# Minibinder substitutions against an archaeal glutaredoxin domain-containing protein

The target is a glutaredoxin domain-containing protein from Archaea.

Target sequence: MDVTIYTKKDCDRCKAMKEFLNKYDISYTEKDIMNPEVGSELVKNDYITEHFCDENECIVITPVINIDGKWMYKEFFGINGFAEYRAKRFFNIG

Starting binder sequence: NVEELIEKIFELLEEIEASGGAKKADFYERVIEEIIEEEKDEKKIERKLRFLLSILKQMLERIRSQ

Folding the sequences together gives this model.
Amino acid sequence: MDVTIYTKKDCDRCKAMKEFLNKYDISYTEKDIMNPEVGSELVKNDYITEHFCDENECIVITPVINIDGKWMYKEFFGINGFAEYRAKRFFNIG
Amino acid sequence: NVEELIEKIFELLEEIEASGGAKKADFYERVIEEIIEEEKDEKKIERKLRFLLSILKQMLERIRSQ
């Protein structure tokens, strides 16, 4: 399982996701969206720019999560933020 | 529109540099050129430019809060 998360500094949702992955010993690669090369990777991706902006002014949604080549967010986050029960279901934990 | 978004991006890049941020105007000019060359749909171009603008705005906010 190849987990990559795209994060930024001072992102509570990013912290929650990392805490979960660390808690259950799930290895991941972290990329900072403020890194110019990382940001340009995301900007050039149609799926990301269509689904990881909120409406009108495009406030970039983080974390952006890629697992085995699949882009994900709603599998781990609900209206109240990080949804640990969803994450446990996805990773087949307990 | 596309031209207005490009202007805002370069204004923001100048502001980032003036505030002590990295000097990356040439890098982002190339990224913008690639977006325009590779996309035919003007709405997709605008969406990508707004995404870039959002990243740069957050970058500037980070610099100003330090």

All complexes described here are computed models, and the binding outcomes drawn from them are predictions, not measurements.

1. The first candidate combines Y28F and E34L in helix 2, and its predicted affinity is far lower than that of its parent, the starting design. Binder position 28 still rests on target Pro36 without its hydroxyl. Glu34, however, forms a salt bridge with target Lys44, which the uncharged leucine hardly reaches. Losing that charge pair is a likely cause, though the substitutions are not tested separately.

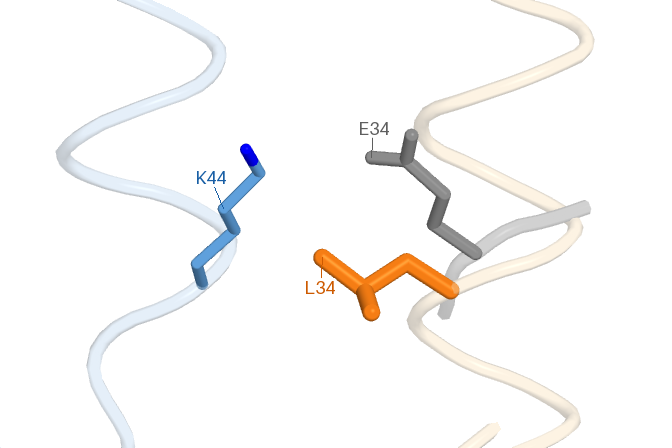
E34L beside target Lys44, with the old side chain in gray, the new one in orange and the target in blue. The close-ups each come from a single predicted structure, whose polar contacts are dashed; only those that persist from model to model count as bonds in the text.

2. L52F, in helix 3, is predicted to be harmful. Leucine and phenylalanine both lie against target Val43, so the ring finds no new partner, while binder Val31 loses contact with target Ser40. The extra bulk may disturb how the helices sit on the target.

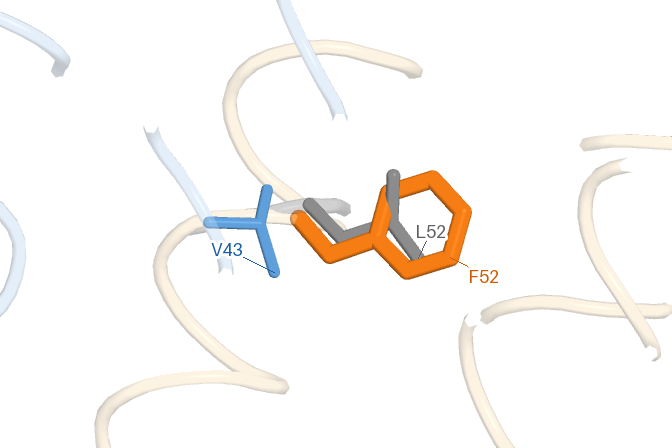
L52F with target Val43.

3. F51Y, also in helix 3, scores about level with the parent and is not kept. Either ring nestles among target Leu42, Val43, Ile48, Thr49, Cys53, Cys58 and Val60. This largely nonpolar pocket accommodates the added hydroxyl but offers it no hydrogen bond.

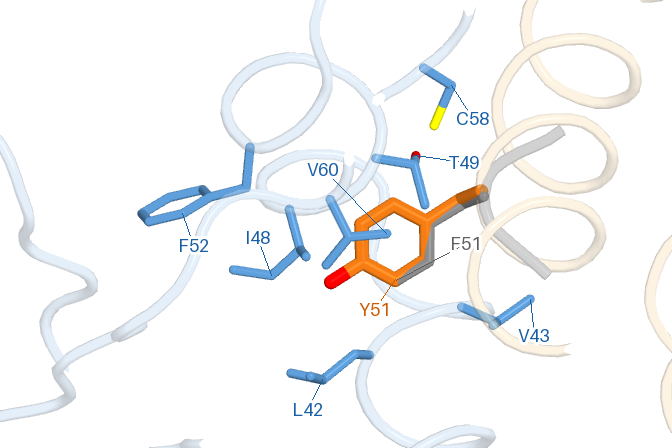
F51Y among target Leu42, Val43, Ile48, Thr49, Phe52, Cys58 and Val60.

4. Together, K48L and I55L in helix 3 are computed to be unfavorable. Binder Lys48 makes a salt bridge with target Asp46 and a hydrogen bond to the backbone of target Lys44; leucine can make neither and touches only target Thr49. Leu55 settles against target Ile33 and Gly39, and binder Arg47 picks up a salt bridge to Asp46, but these gains apparently do not make up for the losses.

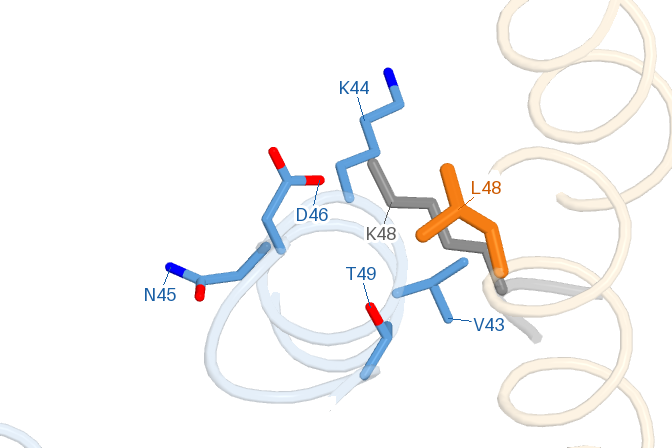
K48L near target Val43, Lys44, Asn45, Asp46 and Thr49.

5. With Q58E in helix 3, predicted affinity is higher. Binder Gln58 hydrogen-bonds to target Lys8 and lies against both it and target Met34. Glutamate, nearly the same shape, preserves that packing and turns the neutral hydrogen bond into a salt bridge, which probably explains the gain. This candidate becomes the parent.

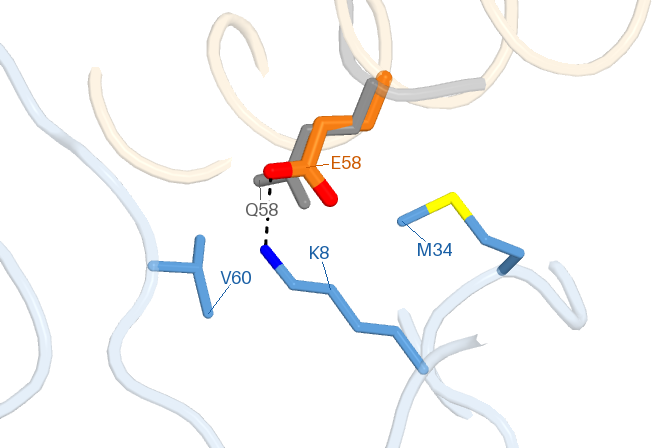
Q58E with target Lys8, Met34 and Val60.

6. On the new parent, L52F gives a far lower predicted affinity. The ring again meets only target Val43, while binder Lys48, one turn away, stops packing against target Val43 and Lys44. Local crowding is plausible, although the contacts do not explain the size of the drop.

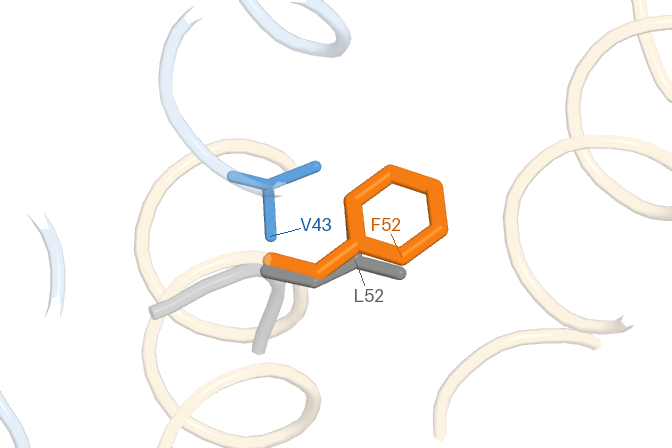
L52F next to target Val43.

7. Pairing F27M in helix 2 with F51K is predicted to be very harmful. In the parent, Phe27 covers target Pro36, Glu37 and Ser40, and Phe51 fills the nonpolar pocket. The candidate cannot be placed reliably on the target, so its contacts are unknown. Burying a charged lysine in that pocket should be costly, but removing the Phe27 ring may also contribute.

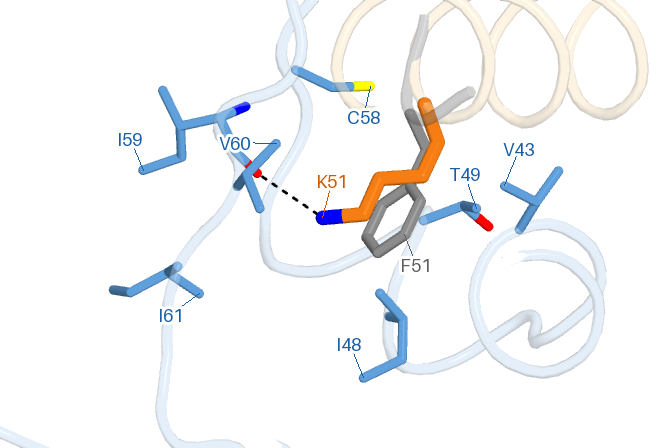
F51K with target Val43, Ile48, Thr49, Cys58, Ile59, Val60 and Ile61.

8. The candidate carrying I45A and I55L scores below the parent. Binder position 45, in helix 3, has no lasting contact with the target as either residue. At position 55, leucine keeps target Gly39 and trades Met34 for Ile33 and Val60. Either that shift or weaker packing within the binder around the small alanine could be responsible.

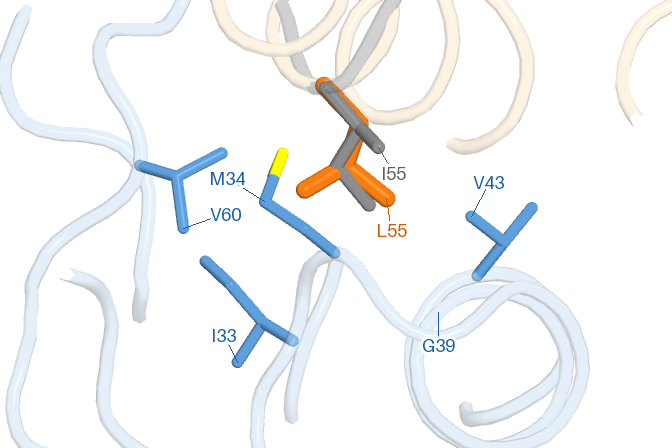
I55L among target Ile33, Met34, Gly39, Val43 and Val60.

9. K24I in helix 2 and M59L in helix 3 are together computed to be favorable. Their partners do not change: position 24 stays on target Pro36 and position 59 on target Met34. Branched hydrophobic side chains may suit these nonpolar spots better than the more flexible lysine and methionine, but the contacts do not show which substitution matters. Both join Q58E in the parent.

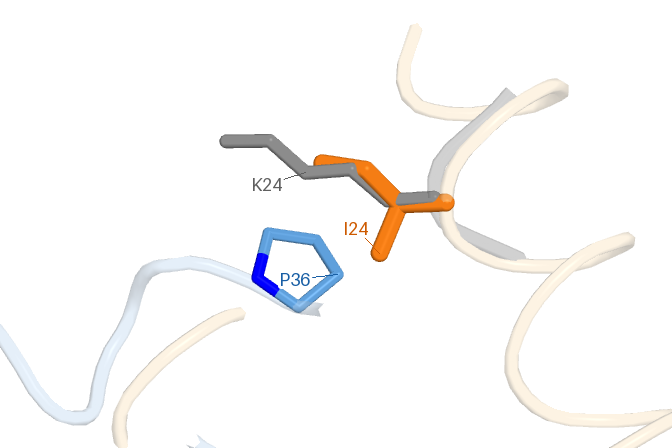
K24I beside target Pro36.

10. Combining I32L with F51Y lowers predicted affinity. Binder position 32, in helix 2, makes no persistent target contact before or after. Tyr51 stays in the pocket but loses the contact that Phe51 has with target Phe52. Since F51Y alone is about neutral in the starting design, the cost could come from I32L or from a poorer fit of tyrosine in this parent.

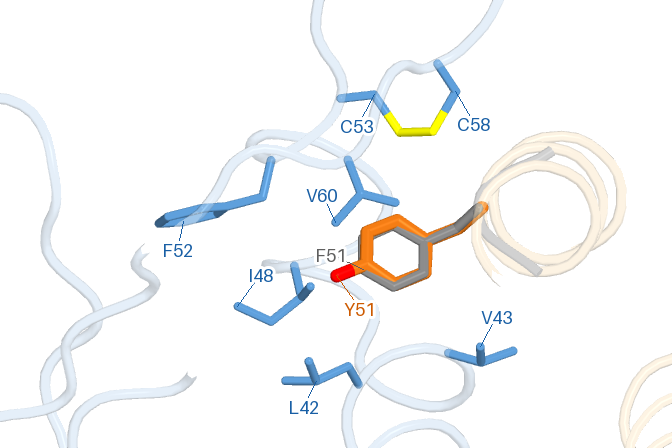
F51Y surrounded by target Leu42, Val43, Ile48, Phe52, Cys53, Cys58 and Val60.

11. Tried alone on the current parent, L52F scores below it. Position 52 keeps target Val43 as its only partner, and binder Lys48 again loses its hold on that valine. Binder Ile55 gains contact with target Met34 and Val60, which shows that added contacts need not mean a better prediction.

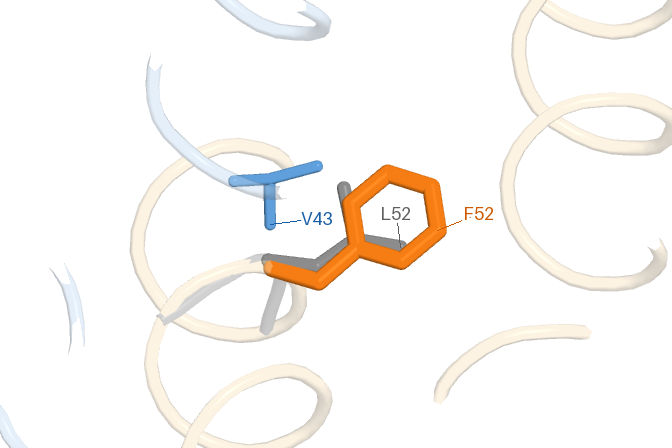
L52F and the neighboring target residue Val43.

12. L52F together with S54A is predicted to be harmful. Binder Ser54, in helix 3, hydrogen-bonds to the backbone of target Cys58; alanine remains against that residue but has no hydroxyl to make the bond. The new ring at position 52 sits on target Val43 as before. Because L52F is unfavorable by itself, the cost of the lost bond is uncertain.

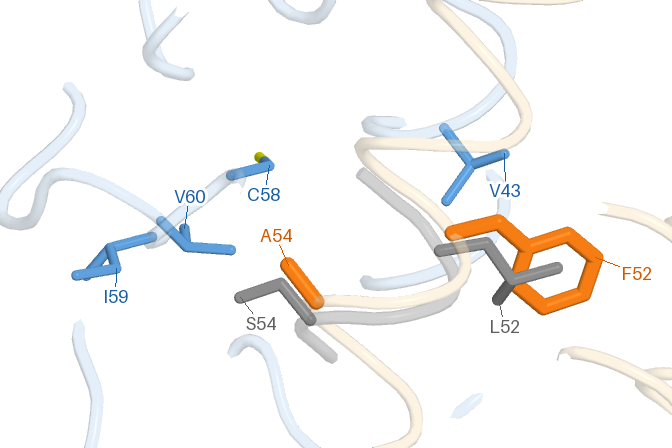
S54A and L52F with target Val43, Cys58, Ile59 and Val60.

13. For the adjacent substitutions F51Y and L52F, predicted affinity is lower than the parent's. Tyr51 retains all the pocket contacts, and position 52 still touches target Val43. The changes around binder Lys48 and Ile55 largely repeat those of candidate 11, suggesting that tyrosine does not relieve the problem at position 52.

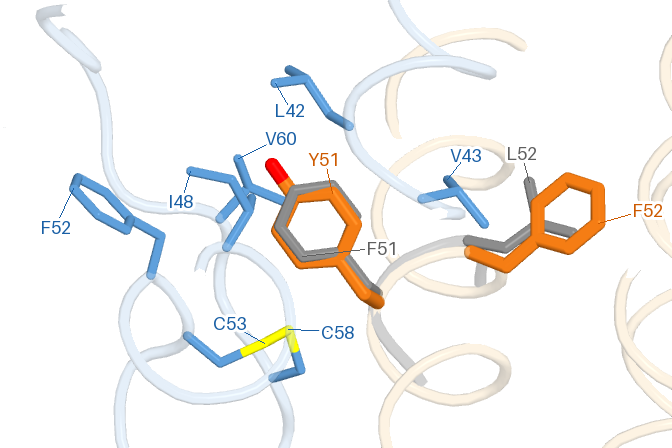
F51Y and L52F with target Leu42, Val43, Ile48, Phe52, Cys53, Cys58 and Val60.

14. The combination of L52F and I55L is computed to be unfavorable. Where the parent's Ile55 only grazes the target, Leu55 lies against target Ile33, Met34 and Gly39. Position 52 stays on target Val43, but binder Lys48 slips off that valine and binder Phe51 loses target Phe52. Closer packing at position 55 does not appear to compensate for the ring at 52.

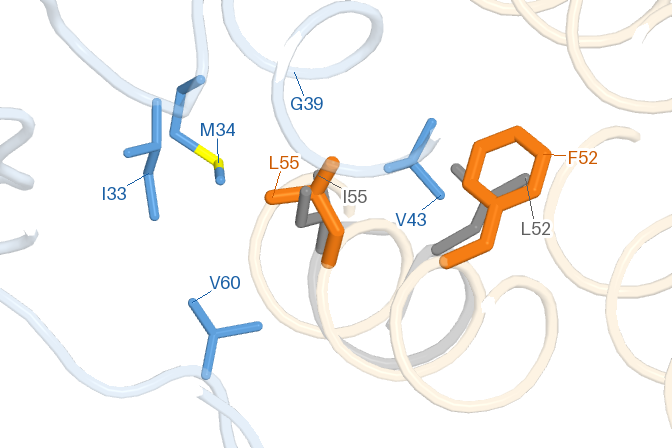
I55L and L52F near target Ile33, Met34, Gly39, Val43 and Val60.

15. With E34N and E58Q, the candidate scores below the parent. Each substitution removes a salt bridge: the shorter, neutral Asn34 scarcely reaches target Lys44, and Gln58 returns to a hydrogen bond with target Lys8. The result agrees with candidates 1 and 5 in suggesting that these lysines prefer acidic partners, though it does not divide the cost between the two sites.

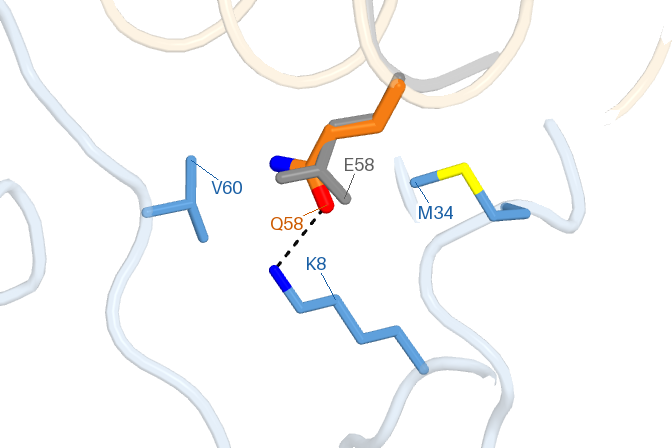
E58Q with target Lys8, Met34 and Val60.

16. E39N, in the loop between helices 2 and 3, is predicted to be harmless but brings no clear gain, and it is not kept. Binder Glu39 sits near the similarly charged target Asp46, whereas asparagine is neutral and only brushes it. Any repulsion from this loop position is probably weak.

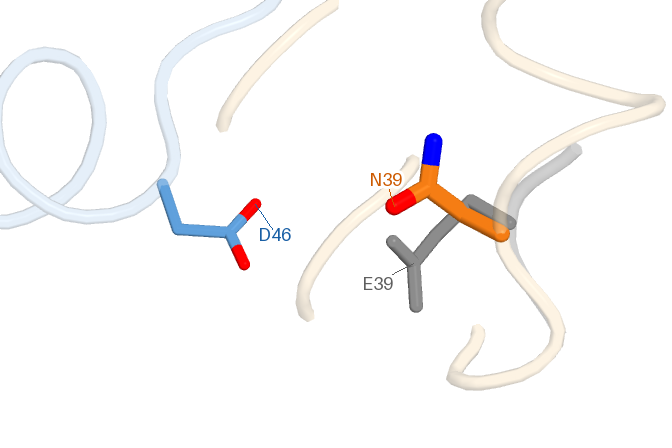
E39N near target Asp46.

The best design overall is candidate 9, which carries K24I, Q58E and M59L. Its predicted affinity is far higher than that of the starting design, and its interface is modelled with confidence.

Final binder sequence: NVEELIEKIFELLEEIEASGGAKIADFYERVIEEIIEEEKDEKKIERKLRFLLSILKELLERIRSQ

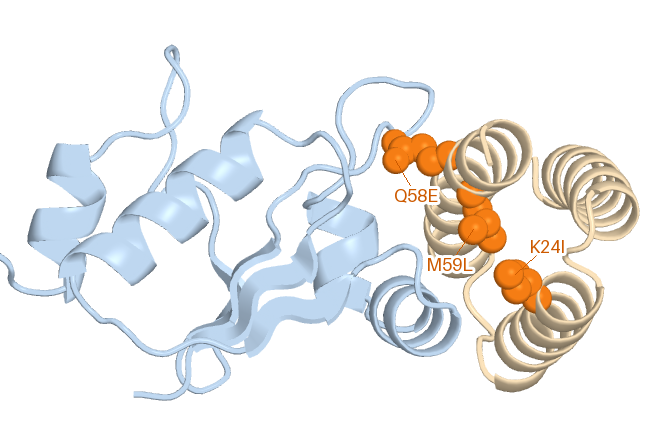
The whole final complex, with the target in pale blue, the binder in pale orange and the side chains changed by K24I, Q58E and M59L as orange spheres.

Against this target, the predictions favor a hydrophobic center on helix 3 flanked by complementary charges. Binder Phe51 fills the pocket around target Leu42, Val43, Ile48 and Val60, and the adjacent position 52 does better with leucine than with phenylalanine. Binder Ile24, Phe27 and Tyr28 cover target Pro36, and Leu59 rests on target Met34; the aliphatic residues at 24 and 59 are supported as a pair.

Around that center, the models favor glutamate at binder position 58, opposite target Lys8, and probably at 34, opposite target Lys44. The best design also keeps binder Lys44 and Lys48 paired with target Asp46, binder Arg62 with target Asp32, and the Ser54 hydroxyl on the backbone of target Cys58, although none of these is tested alone. The clearest substitution to avoid is L52F. Evidence from paired substitutions also argues against lysine at 51 and against removing the charges at 34 and 48, while tyrosine at 51 and leucine at 55 bring no predicted improvement in any candidate that carries them.